Nanobody variants against an acyl carrier protein from Oscillospiraceae

A methionine sits in the middle of this site, an oily, flexible side chain on a helix surface otherwise crowded with acids. The protein that carries it is the target, an acyl carrier protein from Oscillospiraceae, or possibly one domain of it. Proteins of this family carry growing acyl chains during fatty acid synthesis. The binder is a nanobody of 114 residues. Both chains are numbered sequentially from the first residue shown, so the nanobody numbers do not follow an antibody scheme.

Target sequence: MNHTETLEKLEKIFHDYKDDLKPGELKPETTFEELDFDSLDVVDLMMACEDEFGVQIPEDAELKTVQDLLNLIEKTEA

Starting binder sequence: QVQLVESGGGLVQAGGSLRLSCAASGSIISDHPIGWYRQAPGKQRELVAAILRGGSTDYADSVKGRFTLSRDNAKNTVYLQMNSLKPEDTAVYYCNVGPYRRYWGQGTQVTVSS

The two are predicted to dock like this:
């Protein structure tokens, strides 16, 4: 799965989770802090991603941006 | 087939306590993150407590210090101990597991009266 395809799926997950997310607002450089996500929101997001992509996201992963999440998903899917 | 069954809800006065249980089939409890969610009428479902694979726990600010999440791998069960309950904790509570997050049970109703 390439970056574009993964990002499109992530936009759907993020939108279902945070319905005020505007189209195109989710970019690789977007930080979770600027989306107003707290640590528990990130955990919930990790659980949704594990379901969608069939991956295991390490609990010690330091996720600050969407790119960090993309990298982790693609690395784990290898 | 994955099945998660919530139980332990009820009616309790403010300041009271309840212990919720989430029982699962297989070894799903020990190998995956587990979350407790709640949904009050007219509100979105929200994650209030989570336990990760390594046993680390995290809580929503609204419940920190009052709720304690624990896991009993021998019984394939996760517990949510809820103390100092408030009327705003009134909701249907659900447990959910990472890889099967799209599958939700019936939940267990918690009602806290003033």
């Amino acid at each position: 799965m390439n970056h574009t395809e993964t990002l499109e799926k992530l936009e759907k997950i993020f939108h279902d989770y945070k319905d005020d997310l505007k189209p195109g607002e989710l970019k690789p450089e977007t930080t979770f802090e600027e989306l107003d996500f707290d640590s528990l929101d990130v955990v919930d997001l990790m659980m949704a991603c594990e379901d969608e992509f069939g991956v295991q996201i390490p609990e010690d992963a330091e996720l600050k941006t969407v790119q960090d999440l993309l990298n982790l998903i693609e690395k784990t899917e290898a | 087939q994955v099945q998660l069954v919530e139980s332990g809800g009820g009616l309790v006065q403010a300041g009271g306590s309840l212990r919720l249980s989430c029982a699962a089939s297989g070894s799903i409890i020990s190998d995956h993150p587990i979350g407790w969610y709640r949904q009050a009428p007219g509100k979105q479902r929200e994650l209030v407590a989570a336990i990760l694979r390594g046993g680390s726990t995290d809580y929503a600010d609204s419940v920190k210090g009052r709720f304690t999440l624990s896991r009993d791998n021998a019984k394939n069960t996760v517990y949510l101990q809820m103390n100092s309950l408030k009327p705003e904790d009134t909701a249907v509570y659900y447990c959910n597991v990472g890889p099967y997050r799209r599958y939700w049970g019936q939940g267990t109703q918690v009602t806290v009266s003033s």

Everything reported here, structures and outcomes alike, is computed rather than measured; the effects are plausible predictions from a structural model, and none has been verified.

The central methionine is target M47. Around it lie target L40, V43 and M46, which are also oily, and the acids D16, D44, E50, D51, E52 and E59. K12 is a rare positive charge at the edge. A loop running from G54 to E59 borders the site on one side.

In the starting model, binder P33 in CDR1 rests against target M47. Two framework residues contribute: Y37 hydrogen-bonds to D44, and L47 lies against L40 and D44. In CDR2, L52 touches E59, R53 forms a salt bridge with E50, and S56 and D58 hydrogen-bond to E59 and S39 respectively. In CDR3, R101 pairs with D44 and R102 pairs with D51. This design is the first incumbent, and each variant below is compared with the incumbent of the moment.

The first variant carries R101E, in CDR3. In the incumbent, binder R101 forms a salt bridge with target D44 and lies along M47, A48 and D51. The mutation reverses its charge. The calculation calls the change neutral, and the incumbent stays. In the model, E101 sits close to D51, acid near acid, and neighbouring R102 loses its salt bridge with the same D51. Those losses would normally be expected to cost something, and the few new contacts, such as P99 against A48, do not clearly explain why the prediction holds level.

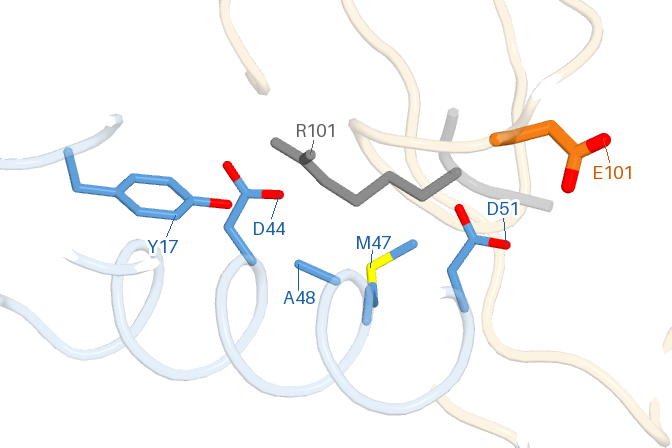
Close-up of R101E, with the old side chain in gray, the new one in orange and target residues Y17, D44, M47, A48 and D51 in blue. The close-ups each come from a single predicted structure, whose polar contacts are dashed; only those that persist from model to model count as bonds in the text.

Next comes D31E in CDR1. Binder D31 lies at the rim of the interface, with only a slight brush against target Q56. The mutation keeps the negative charge and lengthens the side chain by one carbon. Predicted binding is essentially unchanged, so the incumbent is kept. E31 has no steady contact with the target, and a residue that touches so little probably has little to gain or lose from a small change in length.

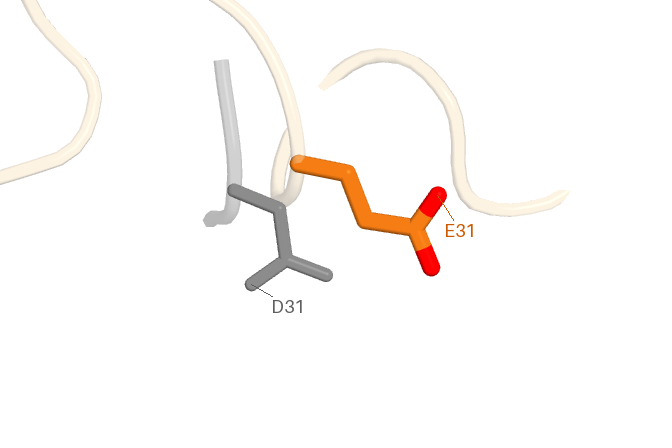
Close-up of D31E, where no target residue is close enough to be drawn.

The following variant is L52F, in CDR2. Binder L52 touches the target only at E59. The mutation exchanges a branched aliphatic side chain for a flat aromatic ring. It is predicted to strengthen binding, and the variant becomes the new incumbent. The whole binder shifts in the model, and F52 now lies against target V43, M46, M47 and E50. Binder L47 also gains contact with V43 and M47, while the hydrogen bonds from G54 and S56 to E59, and from D58 to S39, disappear. The likely reason is that a larger oily ring covers more of the methionine-rich patch, which would outweigh the lost polar contacts.

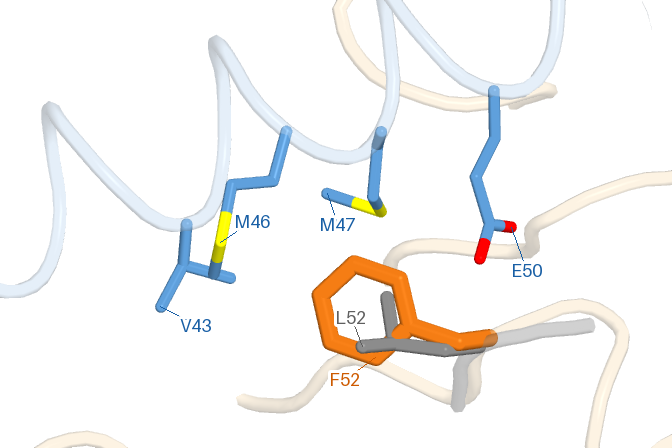
Close-up of L52F, with the old binder laid onto the new pose and target residues V43, M46, M47 and E50 drawn.

S56G is tried on this new incumbent. Binder S56, also in CDR2, rests against target E59 but no longer hydrogen-bonds to it. The mutation removes the side chain altogether. It is computed to be favorable, and the variant is carried forward as the incumbent. G56 itself makes almost no contact with E59, but binder F52 and D58 now both reach that residue. One reading is that the smaller residue leaves room for its neighbours to close in.

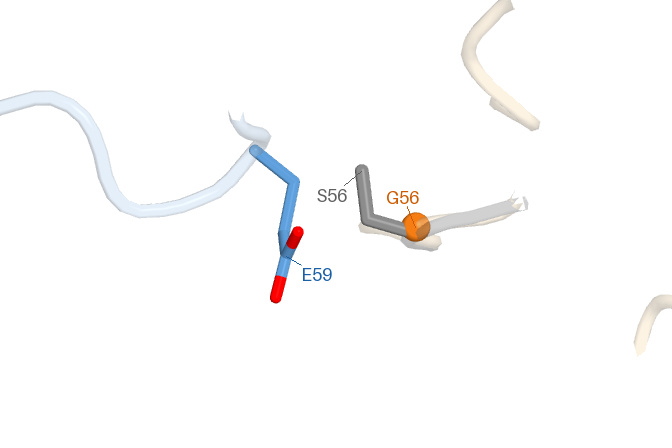
Close-up of S56G, with target residue E59 drawn.

Three mutations then arrive together: D58V in CDR2, and P99R and R101W in CDR3. In the incumbent, binder D58 lies against target V43 and E59, P99 touches Y17 and D44, and R101 has only a faint contact with Y17 since the binder shifted. So one acid is replaced by an oily residue, a proline by a positive charge, and an arginine by a large aromatic. The combination is predicted to bind better, and it becomes the incumbent. V58 keeps the contacts with V43 and E59. R99 forms salt bridges with D16 and E52, though it also sits near the like charge of K12. W101 spreads over I13, D16, Y17, D44 and A48. Losing an acid beside E59 and gaining a positive charge among acids both suit this surface, and the tryptophan adds broad contact, but the three mutations are not separated here, so none can claim the gain alone.

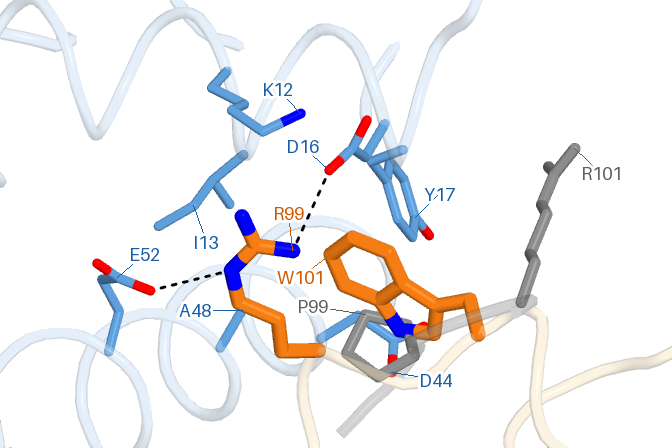
Close-up of R101W and P99R, with target residues K12, I13, D16, Y17, D44, A48 and E52 drawn.

Another set of three follows: D31Y in CDR1, with A50F and R53N in CDR2. Binder D31 has a marginal contact with target D51. A50 is a small residue resting on M47. R53 is busier: its backbone hydrogen-bonds to E50, its side chain hydrogen-bonds to the backbone of G54 and V55, and it lies against E50 and G54. This variant is predicted to bind far worse, and the incumbent stands. The model does not settle on a trustworthy placement, so there are no new contacts to interpret. Added bulk at position 50 and a shorter side chain at position 53 are both plausible causes, but the result cannot be divided among the three.

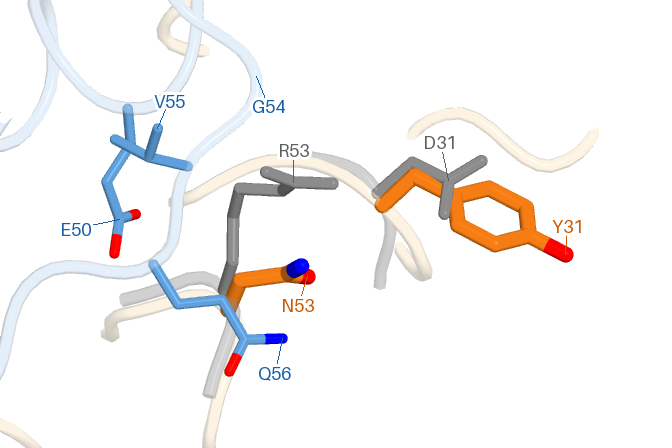
Close-up of R53N and D31Y, with the variant laid onto the earlier design's pose and target residues E50, G54, V55 and Q56 drawn.

G35F is a single mutation at the end of CDR1. Binder G35 has no side chain and only grazes target M47. The mutation puts an aromatic ring there. The calculation strongly disfavors it, and the incumbent is retained. Again the modelled complex has no reliable arrangement. The simplest inference is one of size: there may be no room for a ring where glycine sits.

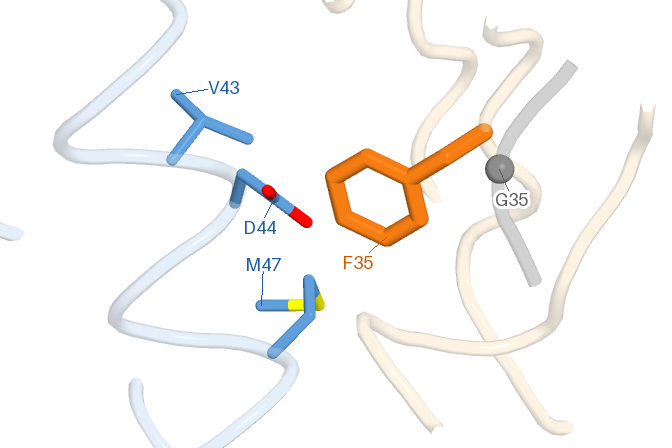
Close-up of G35F, with target residues V43, D44 and M47 drawn.

The glycine at binder position 54, in CDR2, is mutated next: G54Y. G54 has just a light contact with target Q56, at the edge of the loop. Tyrosine brings both a ring and a hydroxyl. Binding is predicted to weaken greatly, and the incumbent does not change. Yet Y54 gains a good deal in the model: contact with Q56 and I57, side-chain hydrogen bonds to E59 and to the backbone of I57 and E59, and a backbone hydrogen bond to E50. Nearby, P33 loses its contact with E50, and R53 loses its hydrogen bond to the backbone of V55. These small losses do not account for so large a drop, and the contacts leave it unexplained.

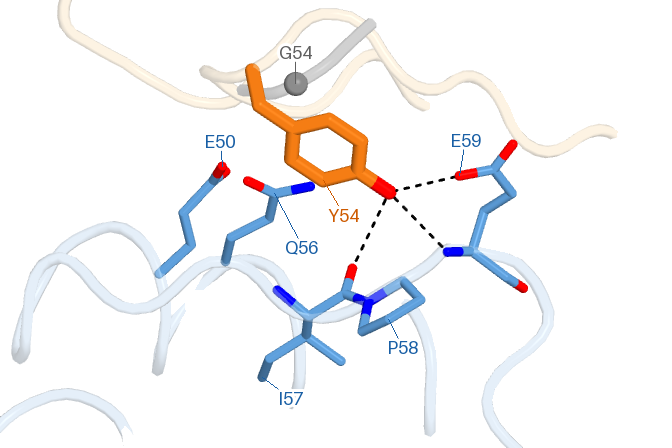
Close-up of G54Y, with target residues E50, Q56, I57, P58 and E59 drawn.

G56H returns to a position already changed once. Binder G56 scarcely meets target E59, and the mutation gives it a ring that can carry polar contacts. The computed effect is nil, and the incumbent remains. H56 lies against P58 and E59, and F52 gains I57, but F52 and V58 both lose their contact with E59. The new contacts seem to replace old ones rather than add to them, which fits a level result.

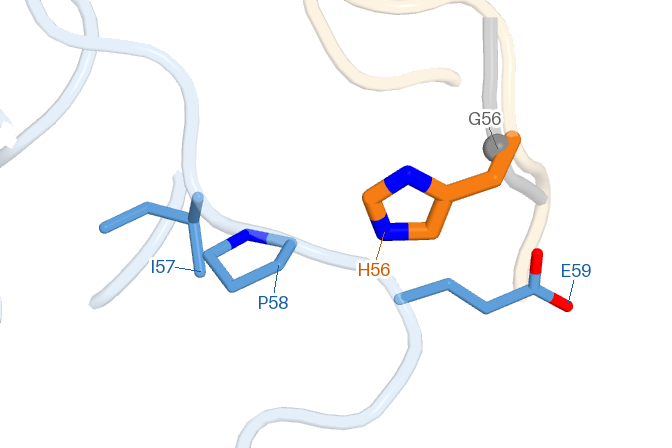
Close-up of G56H, with target residues I57, P58 and E59 drawn.

D31N takes the charge off binder position 31 while keeping nearly the same shape. In the incumbent, D31 has its marginal contact with target D51, acid near acid. The mutation is predicted to make no real difference, and the incumbent holds. N31 keeps the same slight contact with D51. Removing a like charge might have been expected to help, but the contact is probably too loose for it to matter.

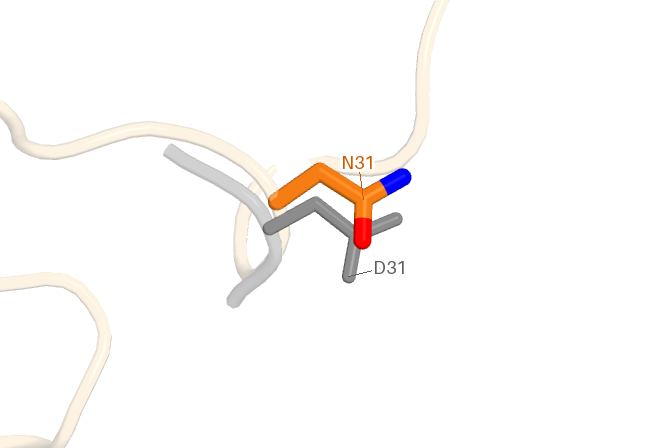
Close-up of D31N, where no target residue is close enough to be drawn.

G35M tests the CDR1 glycine with a flexible, unbranched side chain in place of a ring. Binder G35 still has only its faint contact with target M47. The variant is predicted to bind far worse, and the incumbent is kept. M35 does reach M47, one methionine against another, but L47 loses M47, R99 loses A48 and W101 loses I13. The added side chain probably takes space that the surrounding contacts depend on.

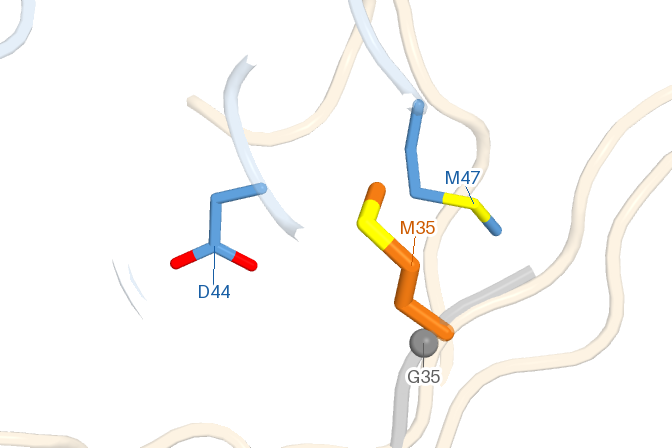
Close-up of G35M, with target residues D44 and M47 drawn.

F52W enlarges the CDR2 aromatic. Binder F52 now covers target V43, M46, M47, E50 and E59, more of the target than any other CDR2 residue. Tryptophan is also aromatic and oily, only bigger. The mutation is predicted to diminish binding by a large margin, so F52 stays in the incumbent. The binder shifts in the model. W52 keeps V43, M46 and E59 but loses M47 and E50, the hydrogen bond from H32 to D51 is gone, and P33 lets go of both E50 and D51. R53 gains a salt bridge with E50, which evidently does not compensate. The larger ring is probably too big for the space the phenylalanine fills.

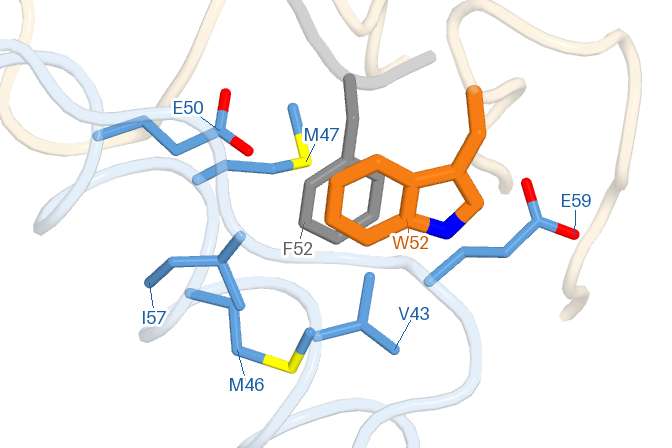
Close-up of F52W, with target residues V43, M46, M47, E50, I57 and E59 drawn.

The next variant combines D31N in CDR1, R53Y in CDR2 and R99L in CDR3. Binder D31 has its slight contact with target D51, R53 holds E50 and the backbone of G54 and V55, and R99 bridges to D16 and E52. The set is predicted to weaken binding, and the incumbent stays in place. Y53 keeps the backbone hydrogen bond to E50 but not the side-chain bonds to the loop. L99 lies against I13, A48, D51 and E52 without any salt bridge. D31N is neutral by itself, so the loss more likely comes from the other two, both of which give up a positive charge on an acidic surface. Which of them matters more is not resolved.

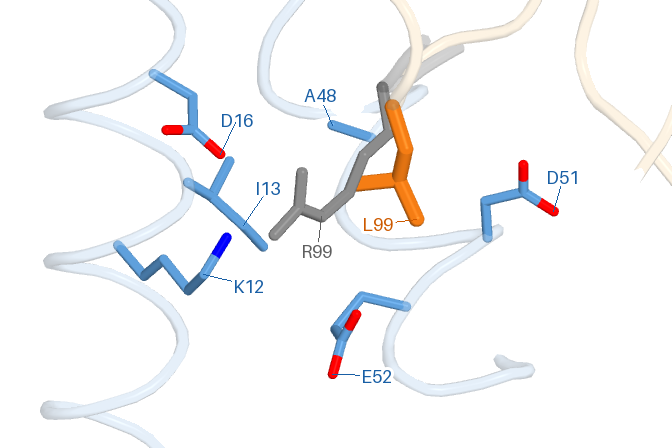
Close-up of R99L, with target residues K12, I13, D16, A48, D51 and E52 drawn.

P33F in CDR1, G54N in CDR2 and G98R in CDR3 are tried together. Binder P33 lies against target M47, E50 and D51. G54 lightly meets Q56, and G98 grazes M47, A48 and D51. All three mutations add size. This combination is heavily disfavored by the calculation, and the incumbent is unchanged. No dependable placement emerges, so the model offers no contacts to read. Crowding is a reasonable suspicion, but no single mutation can be blamed.

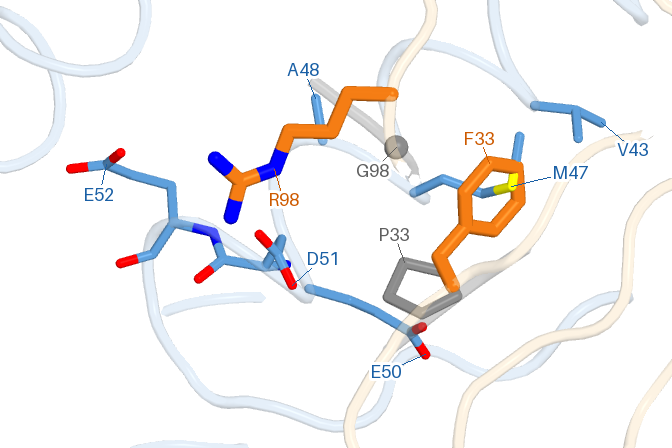
Close-up of P33F and G98R, with the variant laid onto the earlier design's pose and target residues V43, M47, A48, E50, D51 and E52 drawn.

F52Q replaces the CDR2 ring with a polar chain. Binder F52 is in contact with target V43, M46, M47, E50 and E59, as before. The mutation is computed to be highly unfavorable, and the incumbent keeps its phenylalanine. Q52 hydrogen-bonds to E50 and to the backbone of I57 and E59, but it leaves V43, M46 and M47 uncovered, and L47 loses M47 as well. Hydrogen bonds apparently do not replace oily contact over the methionines.

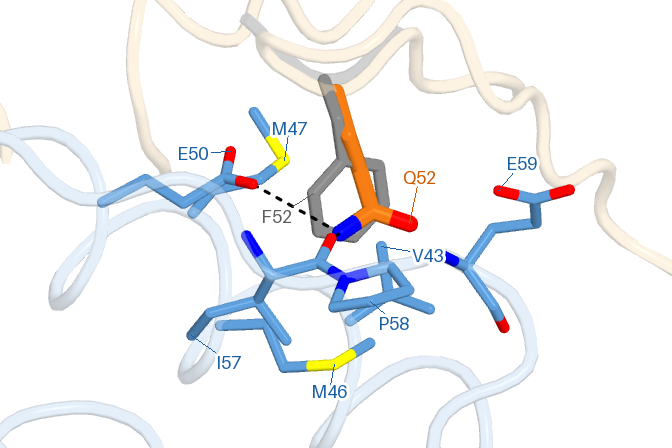
Close-up of F52Q, with target residues V43, M46, M47, E50, I57, P58 and E59 drawn.

G35W places the largest natural side chain at the CDR1 glycine, which in the incumbent only just meets target M47. Binding is predicted to be far worse, and the incumbent is retained. The model finds no arrangement it can support. As with the other side chains tried here, size is the likely problem.

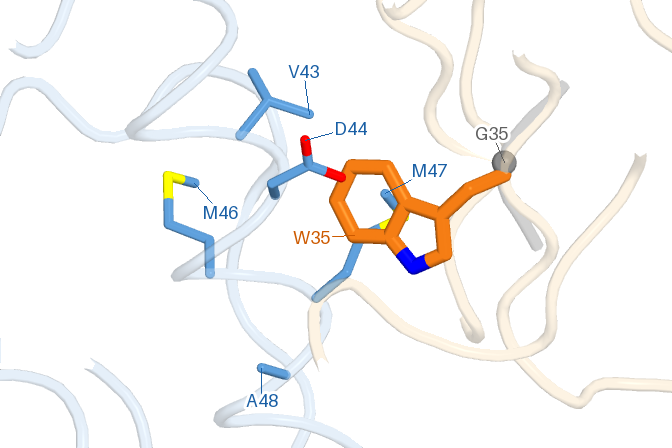
Close-up of G35W, with the variant laid onto the earlier design's pose and target residues V43, D44, M46, M47 and A48 drawn.

R102K, in CDR3, exchanges one positive charge for another. Binder R102 forms a salt bridge with target D16 in the incumbent. The two designs are predicted to bind about equally well, and the incumbent is not replaced. K102 makes no steady contact, so the salt bridge from R102 seems to add little, perhaps because R99 already pairs with D16.

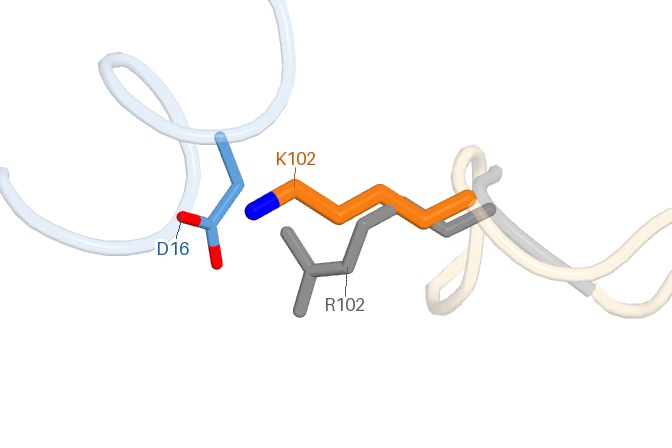
Close-up of R102K, with target residue D16 drawn.

The best design overall is therefore the variant that brought in D58V, P99R and R101W on top of L52F and S56G. It is predicted to bind far better than the starting design, and the model has moderate confidence in its interface.

Final binder sequence: QVQLVESGGGLVQAGGSLRLSCAASGSIISDHPIGWYRQAPGKQRELVAAIFRGGGTVYADSVKGRFTLSRDNAKNTVYLQMNSLKPEDTAVYYCNVGRYWRYWGQGTQVTVSS

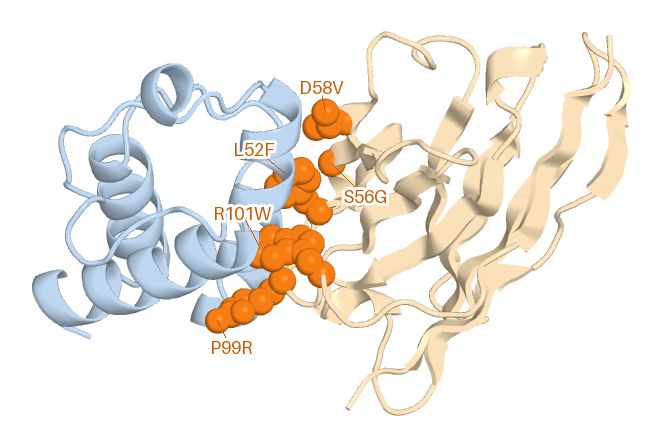
The whole final complex, with the target in pale blue, the binder in pale orange and the side chains that differ from the start shown as orange spheres.

What the predictions favor at this target is an oily center surrounded by positive charge. Binder position 52 is the clearest case: it wants phenylalanine over target V43, M46 and M47, since leucine, tryptophan and glutamine all do worse there, although leucine was compared only in the starting design. Binder L47 and P33 share the contact with M47; L47 is never varied, and P33 only within a losing set.

Around that center, the acids D16 and E52 appear to suit arginine at binder position 99, and the surface formed by I13, Y17 and A48 appears to suit tryptophan at 101. Valine at 58 lies well against V43. These three came in together, so their separate worth is unknown. R53 is probably worth keeping for its hold on E50 and the loop, although it too was changed only in company.

Small residues matter as much as large ones. Binder position 35 should stay glycine, as phenylalanine, methionine and tryptophan are all predicted to be very damaging. Position 54 is also best left as glycine: tyrosine alone costs a great deal despite its added contacts. Position 56 is more forgiving, with glycine favored over serine and histidine equal to glycine. Positions 31 and 102 tolerate the conservative changes tried and offer little to gain. The things to avoid are bulk at the tight glycines, a polar side chain over the methionines, and the loss of positive charge facing the acids, though the evidence for the last comes only from combined mutations.